A binder for this site on a bacterial DNA-deoxyinosine glycosylase faces a mixed chemical problem. The surface is made largely of loops, where small nonpolar side chains and backbone groups lie among charged residues. Covering the nonpolar parts releases water, but any polar group buried along with them needs a new partner.

Target sequence: MNTVTSFPPLSRPGATVLILGSMPGVASLRAQEYYAHPRNHFWPIMASMVGFDLAAPYAERVDALTGAGFAVWDVLQSCVRAGSLDSAIQAGTRVPNDFAAFFAAHPQIRLVGFNGAEAEKSFNSHVLPGLQSAAGLRYARLPSSSPAHAVGFDYKLTAWRAALAGQAYVN

Starting binder, an 84-residue helical miniprotein: NNYWESEEEYELAYNFYREIAKTLYREMKKRGMTLDEMLDSVDTEPFSEEVEDYLLLVNDMSSEELKLFEFVLKEVEKEMEAEQ

Backbone model:
């Protein structure tokens, strides 16, 4: 049984869009970087949308991403699980992040894009019931960037562009 | 049941999961390890890049994705054992 702790958000105060996952995967926890699995489409999608060099160091990719008005976070702050699988999460151990404080610090966010169905389900179950000041936020479910979501990159990019374009400025 | 939004999306996942399952099954037999043992040891055992990528991928699957993967793995195990 291990306590798993998610990462601080990637953001600037002026963010207009939050991209939200449920919890970091094993590759991301090892690297201490969002979406670190080599097959994850997140960074390729955002490189295409924002215009940064996909081969750039992580810190530069983050700087370009947040500079374009995107924030990145996960629903859960912590949980306890026997392995890396969501099915191994021990009941009653999910601790959501403080979204009320986060949205207060980022008053220009108008859109939350869920990176996959699990993120949306987790947010609706563990965050929305206690969230008092979410009026005016729009929500979109994005096809998961996970390699286990086997649709092609072009399909994912098209859907992500359709949901997110015009909400954050890109090159 | 309806996690997969189309028959095409399901078929893409099914075919990809068969590729993963075949690779991992061969490694399981080569090492004399179960899948769970390999998943738990991804940080400590020297796996090839391809096998490690697949183990990390399986570790990150949602509940619905894992259900399909486990079904596919059983099919692959039967097929490859029959080829013995």
């Amino acid at each position: 049984m291990n306590t798993v702790t998610s990462f601080p958000p990637l953001s600037r105060p002026g963010a207009t869009v939050l991209i939200l996952g449920s919890m970091p995967g094993v590759a991301s926890l090892r690297a201490q970087e969002y979406y670190a699995h080599p097959r994850n489409h997140f960074w390729p999608i955002m490189a295409s949308m924002v215009g940064f060099d996909l081969a750039a160091p992580y810190a530069e990719r983050v700087d370009a991403l947040t500079g374009a008005g995107f924030a990145v976070w996960d629903v859960l702050q912590s949980c306890v699980r026997a392995g890396s699988l969501d099915s191994a999460i021990q009941a009653g151990t999910r601790v959501p992040n403080d979204f009320a404080a986060f949205f207060a610090a980022h008053p220009q966010i108008r859109l939350v894009g869920f990176n996959g169905a699990e993120a949306e389900k987790s947010f609706n179950s563990h965050v929305l019931p206690g969230l008092q000041s979410a009026a005016g936020l729009r929500y979109a479910r994005l096809p998961s960037s996970s390699p286990a979501h086997a649709v092609g990159f072009d399909y994912k990019l098209t859907a992500w562009r359709a949901a997110l374009a015009g909400q954050a400025y890109v090159n | 049941n309806n996690y997969w939004e189309s028959e095409e999306e399901y078929e893409l996942a099914y075919n990809f999961y068969r590729e993963i399952a075949k690779t991992l099954y061969r490694e399981m037999k080569k090492r004399g390890m179960t899948l769970d043992e390999m998943l738990d040891s991804v940080d400590t055992e020297p796996f090839s890049e391809e096998v490690e990528d697949y183990l990390l991928l399986v570790n990150d699957m949602s509940s619905e994705e894992l259900k399909l993967f486990e079904f596919v793995l059983k099919e692959v195990e039967k097929e490859m054992e029959a080829e013995q």

All structures and binding outcomes here are computed predictions, not measurements. Each mutant is made from, and compared with, the best design so far, called the template. Replacements always refer to the binder.

## Mutant 1: positions 9, 42 and 65

Replacing E with R at position 9, V with A at 42 and E with I at 65 gives a large predicted loss. In the template, E9 lies against target V151, E65 meets target A148, and V42 only grazes target R30. The mutant cannot be placed reliably on the target, so its contacts offer no explanation and no single replacement can be blamed.

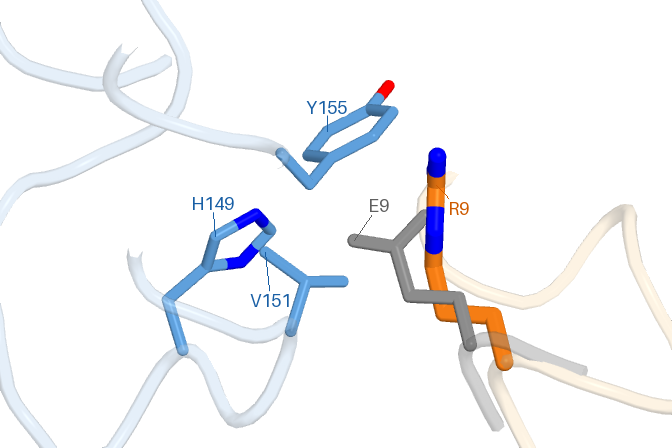
E to R at position 9, overlaid on the template's pose near target H149, V151 and Y155, with the old side chain gray, the new one orange and target residues blue. These views use one predicted model apiece and draw its polar contacts as dashes; the description keeps to bonds found in a majority of the models.

## Mutant 2: position 52

With E to W at position 52, predicted affinity falls. The binder's third helix gives up a salt bridge to target R30 for simple packing against it, and binder D60 comes close to the like-charged target D86. An aromatic ring seems a poor substitute for a complementary charge here.

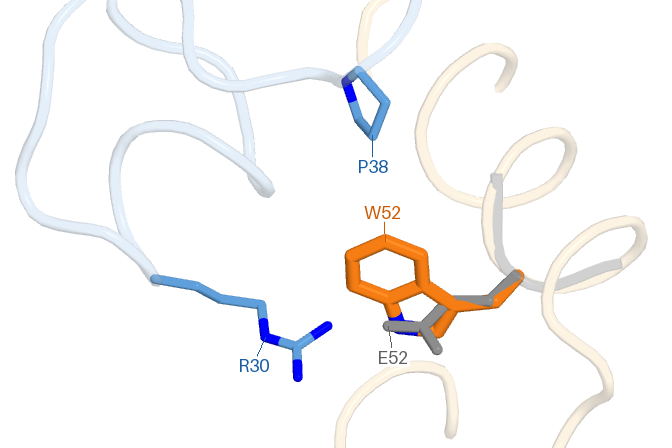
E to W at position 52, with target R30 and P38.

## Mutant 3: position 11

E to Q at position 11 leaves predicted binding essentially unchanged. Neither side chain, in the binder's first helix, keeps a consistent hold on the target, which probably makes this charge dispensable.

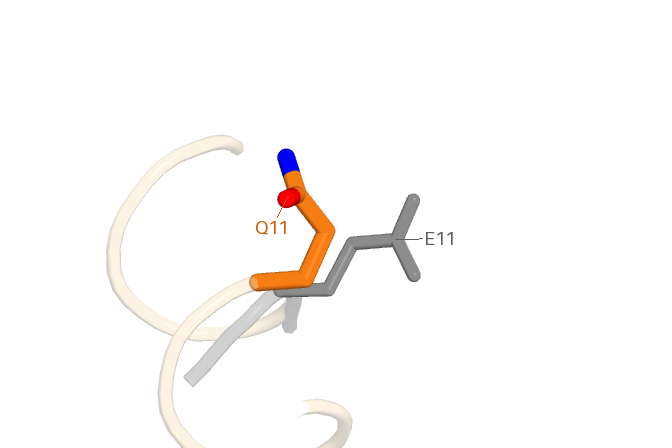
E to Q at position 11, with no target residue near enough to draw.

## Mutant 4: positions 5, 52 and 59

The combination of E to K at position 5, E to Q at 52 and N to G at 59 is disfavored by the calculation. Salt bridges to target R141 and R30 disappear, and binder G59 trades side-chain contacts with target V26 and S84 for a backbone hydrogen bond to V26. A new bridge from binder D53 to target R39 apparently cannot offset these losses, whose separate costs are unknown.

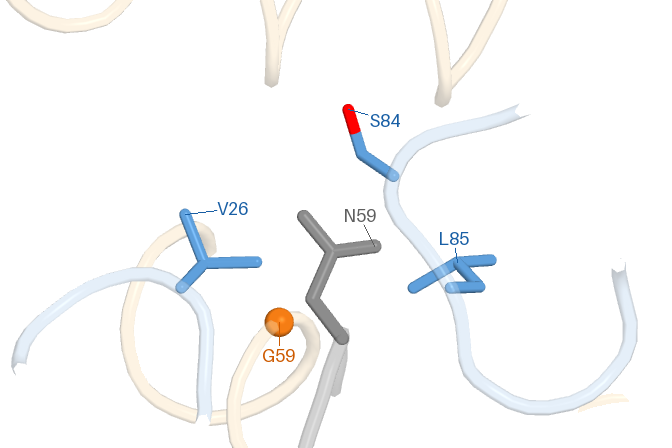
N to G at position 59, with target V26, S84 and L85.

## Mutant 5: position 57

L to N at position 57 makes a far poorer predicted binder. The leucine, in the third helix, covers target P147 and A148. Asparagine still touches P147 and hydrogen-bonds to target H37, but its contact with A148 is gone, as is the packing of binder Y17 there. Despite new polar contacts elsewhere, this patch appears to need a hydrophobic partner.

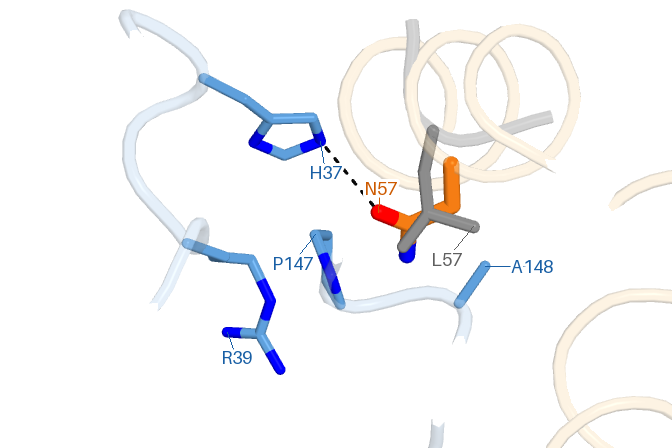
L to N at position 57, with target H37, R39, P147 and A148.

## Mutant 6: position 59

N to L at position 59 brings a predicted gain. Leucine gives up the hydrogen bond to target S84 but still packs against V26 and S84, reaches target L85, and makes a backbone hydrogen bond with target D86. A nonpolar, helix-favoring residue plausibly suits this part of the third helix. The mutant becomes the template.

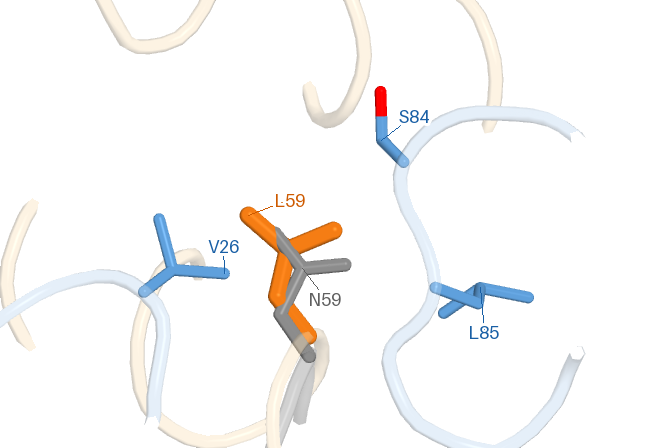
N to L at position 59, with target V26, S84 and L85.

## Mutant 7: position 57

Predicted affinity holds steady with L to I at position 57. Isoleucine preserves the contacts with target P147 and A148 and adds one with H37. Set beside the asparagine result, this suggests that hydrophobicity matters more than branching. The template keeps leucine.

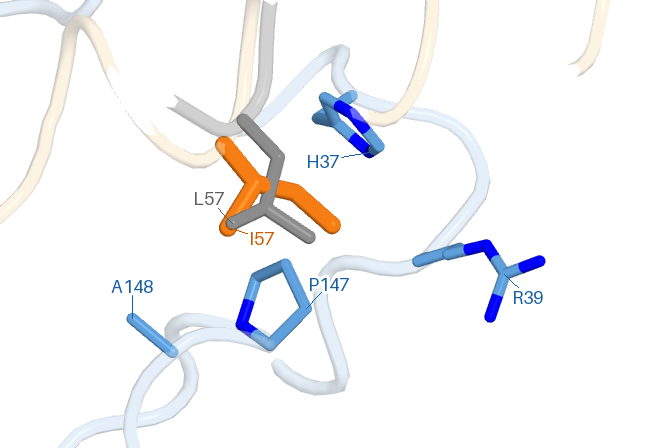
L to I at position 57, with target H37, R39, P147 and A148.

## Mutant 8: position 17

After Y to M at position 17, the binder is predicted to bind much worse. Tyrosine reaches from the first helix to pack against target A148 and hydrogen-bond to its backbone. Methionine, lacking both ring and hydroxyl, does neither, and binder L57 also loses A148. The tyrosine probably anchors this target loop.

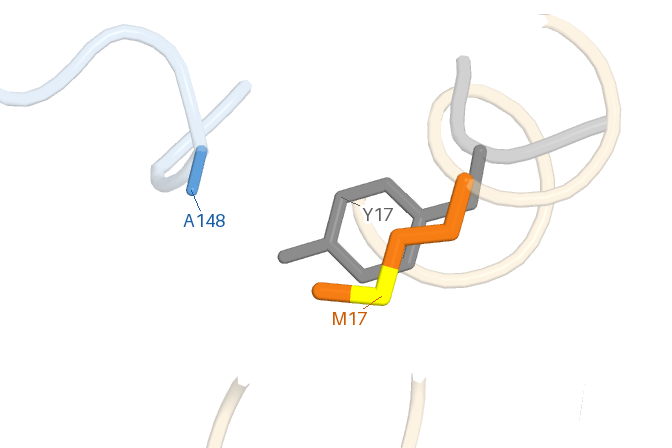
Y to M at position 17, with target A148.

## Mutant 9: position 60

The calculation is indifferent to D to H at position 60, in the third helix. Both residues rest against target G25, but aspartate hydrogen-bonds to the backbone of target V26, whereas histidine bonds to target D86. One polar contact seems to stand in for the other, and the template retains aspartate.

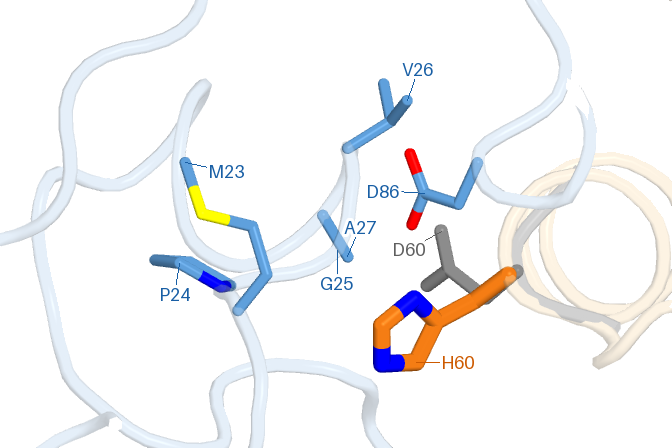
D to H at position 60, with target G25, V26 and D86 among the neighbors.

## Mutant 10: position 59

L to A at position 59 makes little predicted difference. Alanine touches only target V26, while binder L39 takes up contacts with target S84 and L85. Leucine stays in the template, but its earlier advantage may owe less to bulk than to the nonpolar, helix-forming character it shares with alanine.

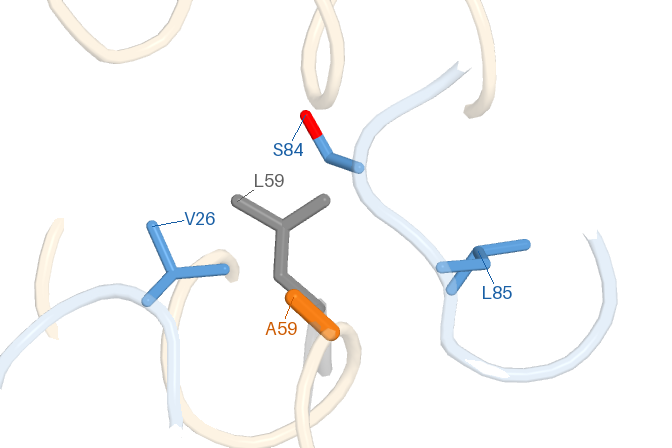
L to A at position 59, with target V26, S84 and L85.

## Mutant 11: position 12

With L to R at position 12, predicted binding is about level. This first-helix residue shifts from target A150 and V151 to G152. Meanwhile, binder Y3 and W4 settle against target H149, and binder E5 hydrogen-bonds to target Y155, perhaps compensating for the lost packing. The replacement is not adopted.

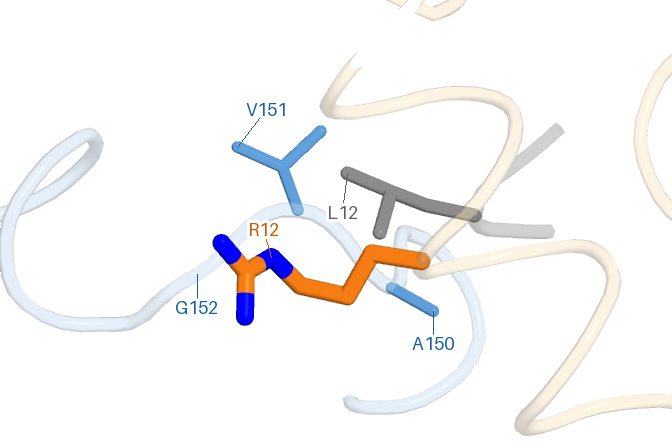
L to R at position 12, with target A150, V151 and G152.

## Mutant 12: positions 43, 57 and 59

Together, D to F at position 43, L to I at 57 and L to N at 59 yield no clear predicted gain or loss. Binder F43 lies against target V26 and R30, but the salt bridges from positions 43 and 52 to R30 vanish. Binder I57 adds target H37, and N59 recovers its hydrogen bond to target S84. Gains and losses may cancel, and the template stands.

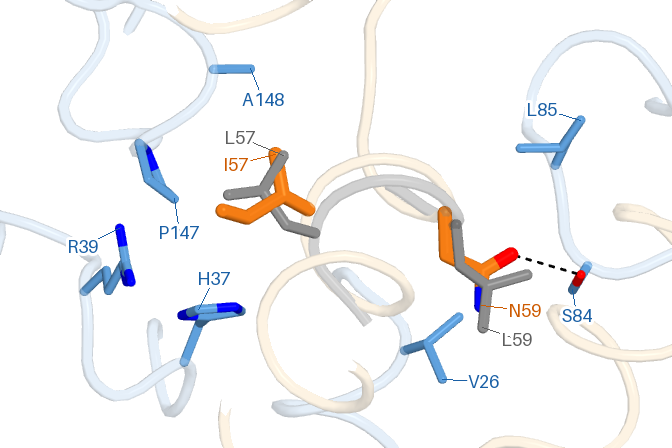
L to N at position 59 and L to I at 57, with target V26, H37, S84, L85, P147 and A148.

## Mutant 13: position 61

Predicted affinity falls sharply with M to Y at position 61. Methionine, in the loop after the third helix, only brushes target S87 and A148, while tyrosine packs against A148. The contacts do not explain the loss, though a rigid ring might strain the binder's loop.

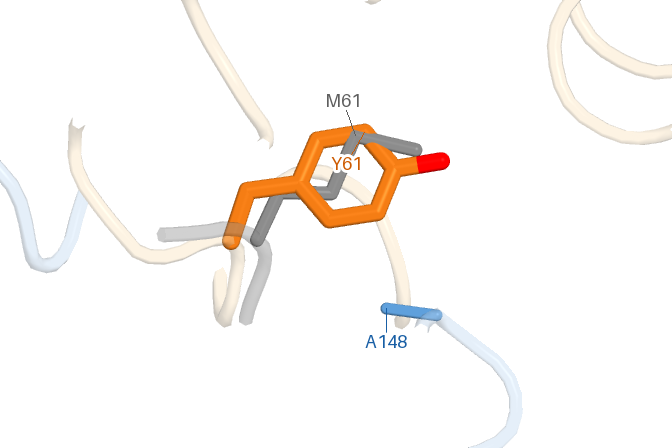
M to Y at position 61, with target A148.

## Mutant 14: position 63

S to Y at position 63 is neutral in the calculation and is not kept. Serine, at the start of the fourth helix, hardly reaches target S87, and tyrosine finds no lasting partner, so the added bulk presumably faces solvent.

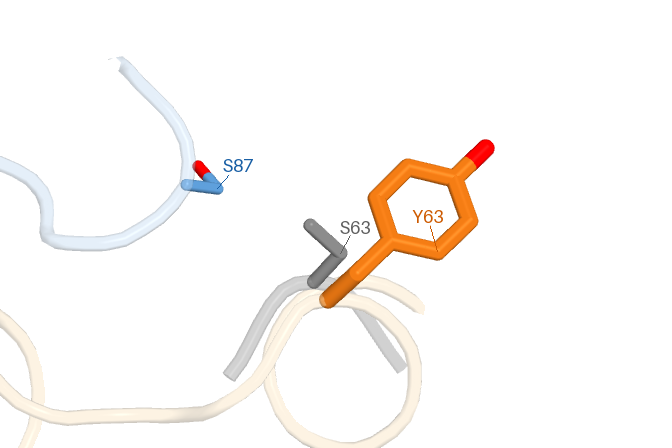
S to Y at position 63, with target S87.

## Mutant 15: positions 53, 60 and 65

D to S at position 53, D to R at 60 and E to N at 65 are strongly disfavored by the calculation. In the template, D53 engages target H37, D60 meets target G25 and V26, and E65 skims target A148 and H149. No dependable bound arrangement emerges for the mutant. Trading three acids for neutral or basic residues may be responsible, but their effects cannot be separated.

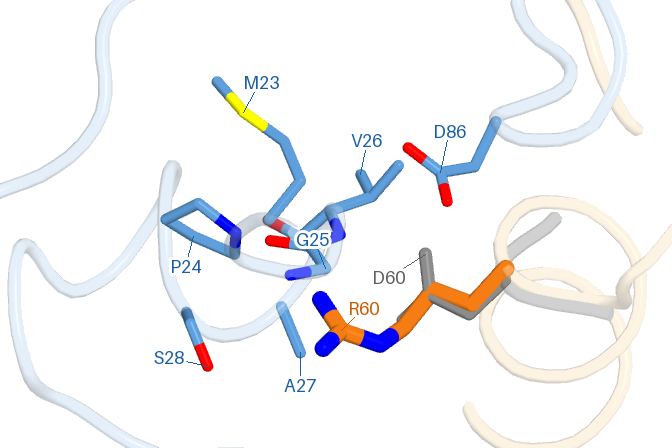
D to R at position 60, superposed on the template's pose near target G25, V26 and D86.

## Mutant 16: positions 43, 57 and 62

Predicted affinity rises with D to N at position 43, L to I at 57 and S to V at 62. In the binder's loops, N43 holds target R30 through a hydrogen bond instead of a salt bridge, and V62 packs against target E118, where serine only grazed target S87. Binder I57 again reaches target H37. Since isoleucine alone was neutral, the benefit probably involves one or both loop replacements. All three enter the template.

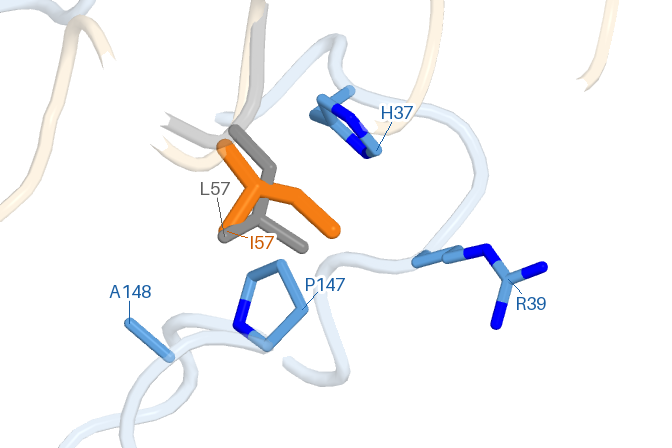
L to I at position 57, with target H37, R39, P147 and A148.

## Mutant 17: positions 9, 62 and 65

A large predicted loss follows E to K at position 9, V to I at 62 and E to A at 65. The template's residues touch target V151, E118 and A148, respectively, but the mutant's placement is too uncertain to assign contacts. Like mutants 1 and 15, it removes E65 and adds a positive charge, so either feature could matter.

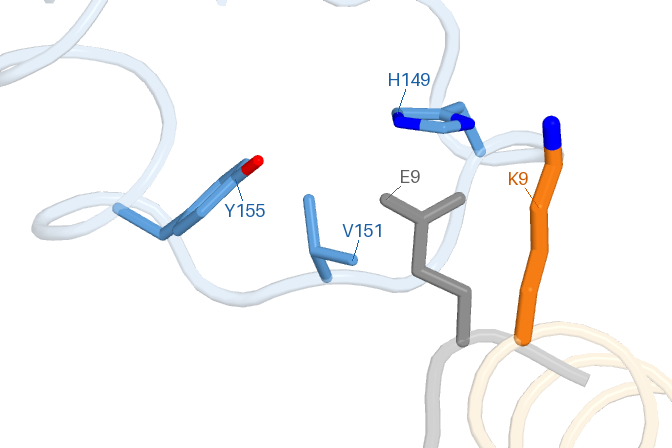
E to K at position 9, overlaid on the template's pose near target H149, V151 and Y155.

## Mutant 18: positions 5, 9 and 53

E to W at position 5, E to L at 9 and D to M at 53 produce a poorer predicted binder. Binder W5 abandons the salt bridge with target R141 to lie against target H149 and Y155. Binder L9 adds contact with H149, and M53 with target R39. The broader packing seemingly fails to repay the loss of three acids, although no replacement is tested alone.

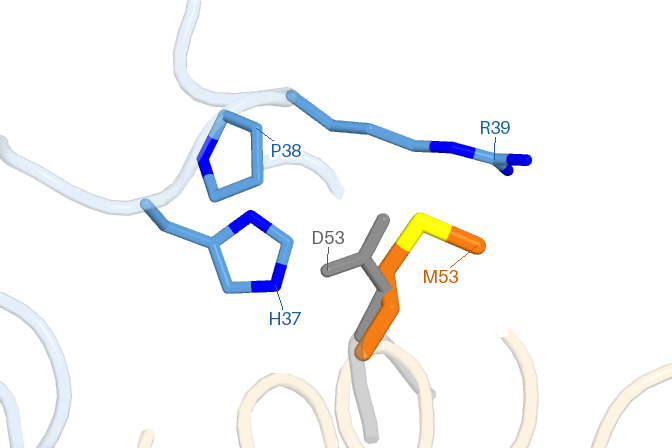
D to M at position 53, with target H37, P38 and R39.

## What the predictions favor

The best design is mutant 16, which differs from the start by N43, I57, L59 and V62 and is predicted to bind far better, in a confidently modelled complex.

Final sequence: NNYWESEEEYELAYNFYREIAKTLYREMKKRGMTLDEMLDSVNTEPFSEEVEDYLLIVLDMVSEELKLFEFVLKEVEKEMEAEQ

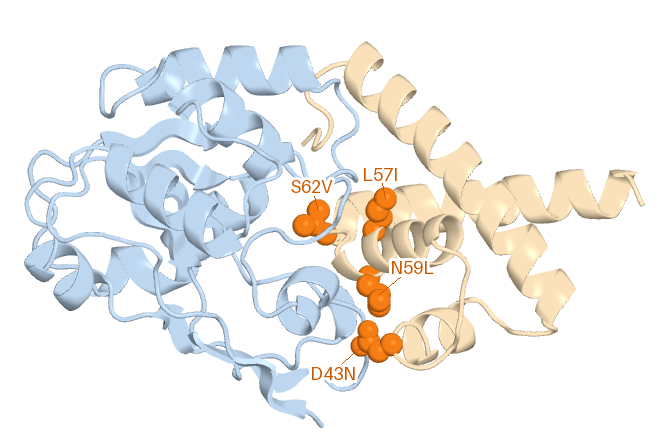
The final complex, with the target pale blue, the binder pale orange and side chains that differ from the start as orange spheres.

The predictions favor a firm hold on the target loop around P147 and A148, with tyrosine at binder position 17 to supply packing and a backbone hydrogen bond, and leucine or isoleucine at 57. Binder L12 and F16 cover target A150 and V151, although position 12 tolerates arginine. Near target V26, position 59 does best with leucine or alanine, and position 60 accepts aspartate or histidine.

Around this core, the calculation favors glutamate at binder position 52 for target R30 and, on evidence from combined replacements only, N43 beside R30, V62 against target E118, and E5 paired with target R141. It disfavors asparagine at 57, methionine at 17, tyrosine at 61 and tryptophan at 52. Removing several of the binder's interface acids at once is also best avoided, especially when E65 is lost and a positive charge is added.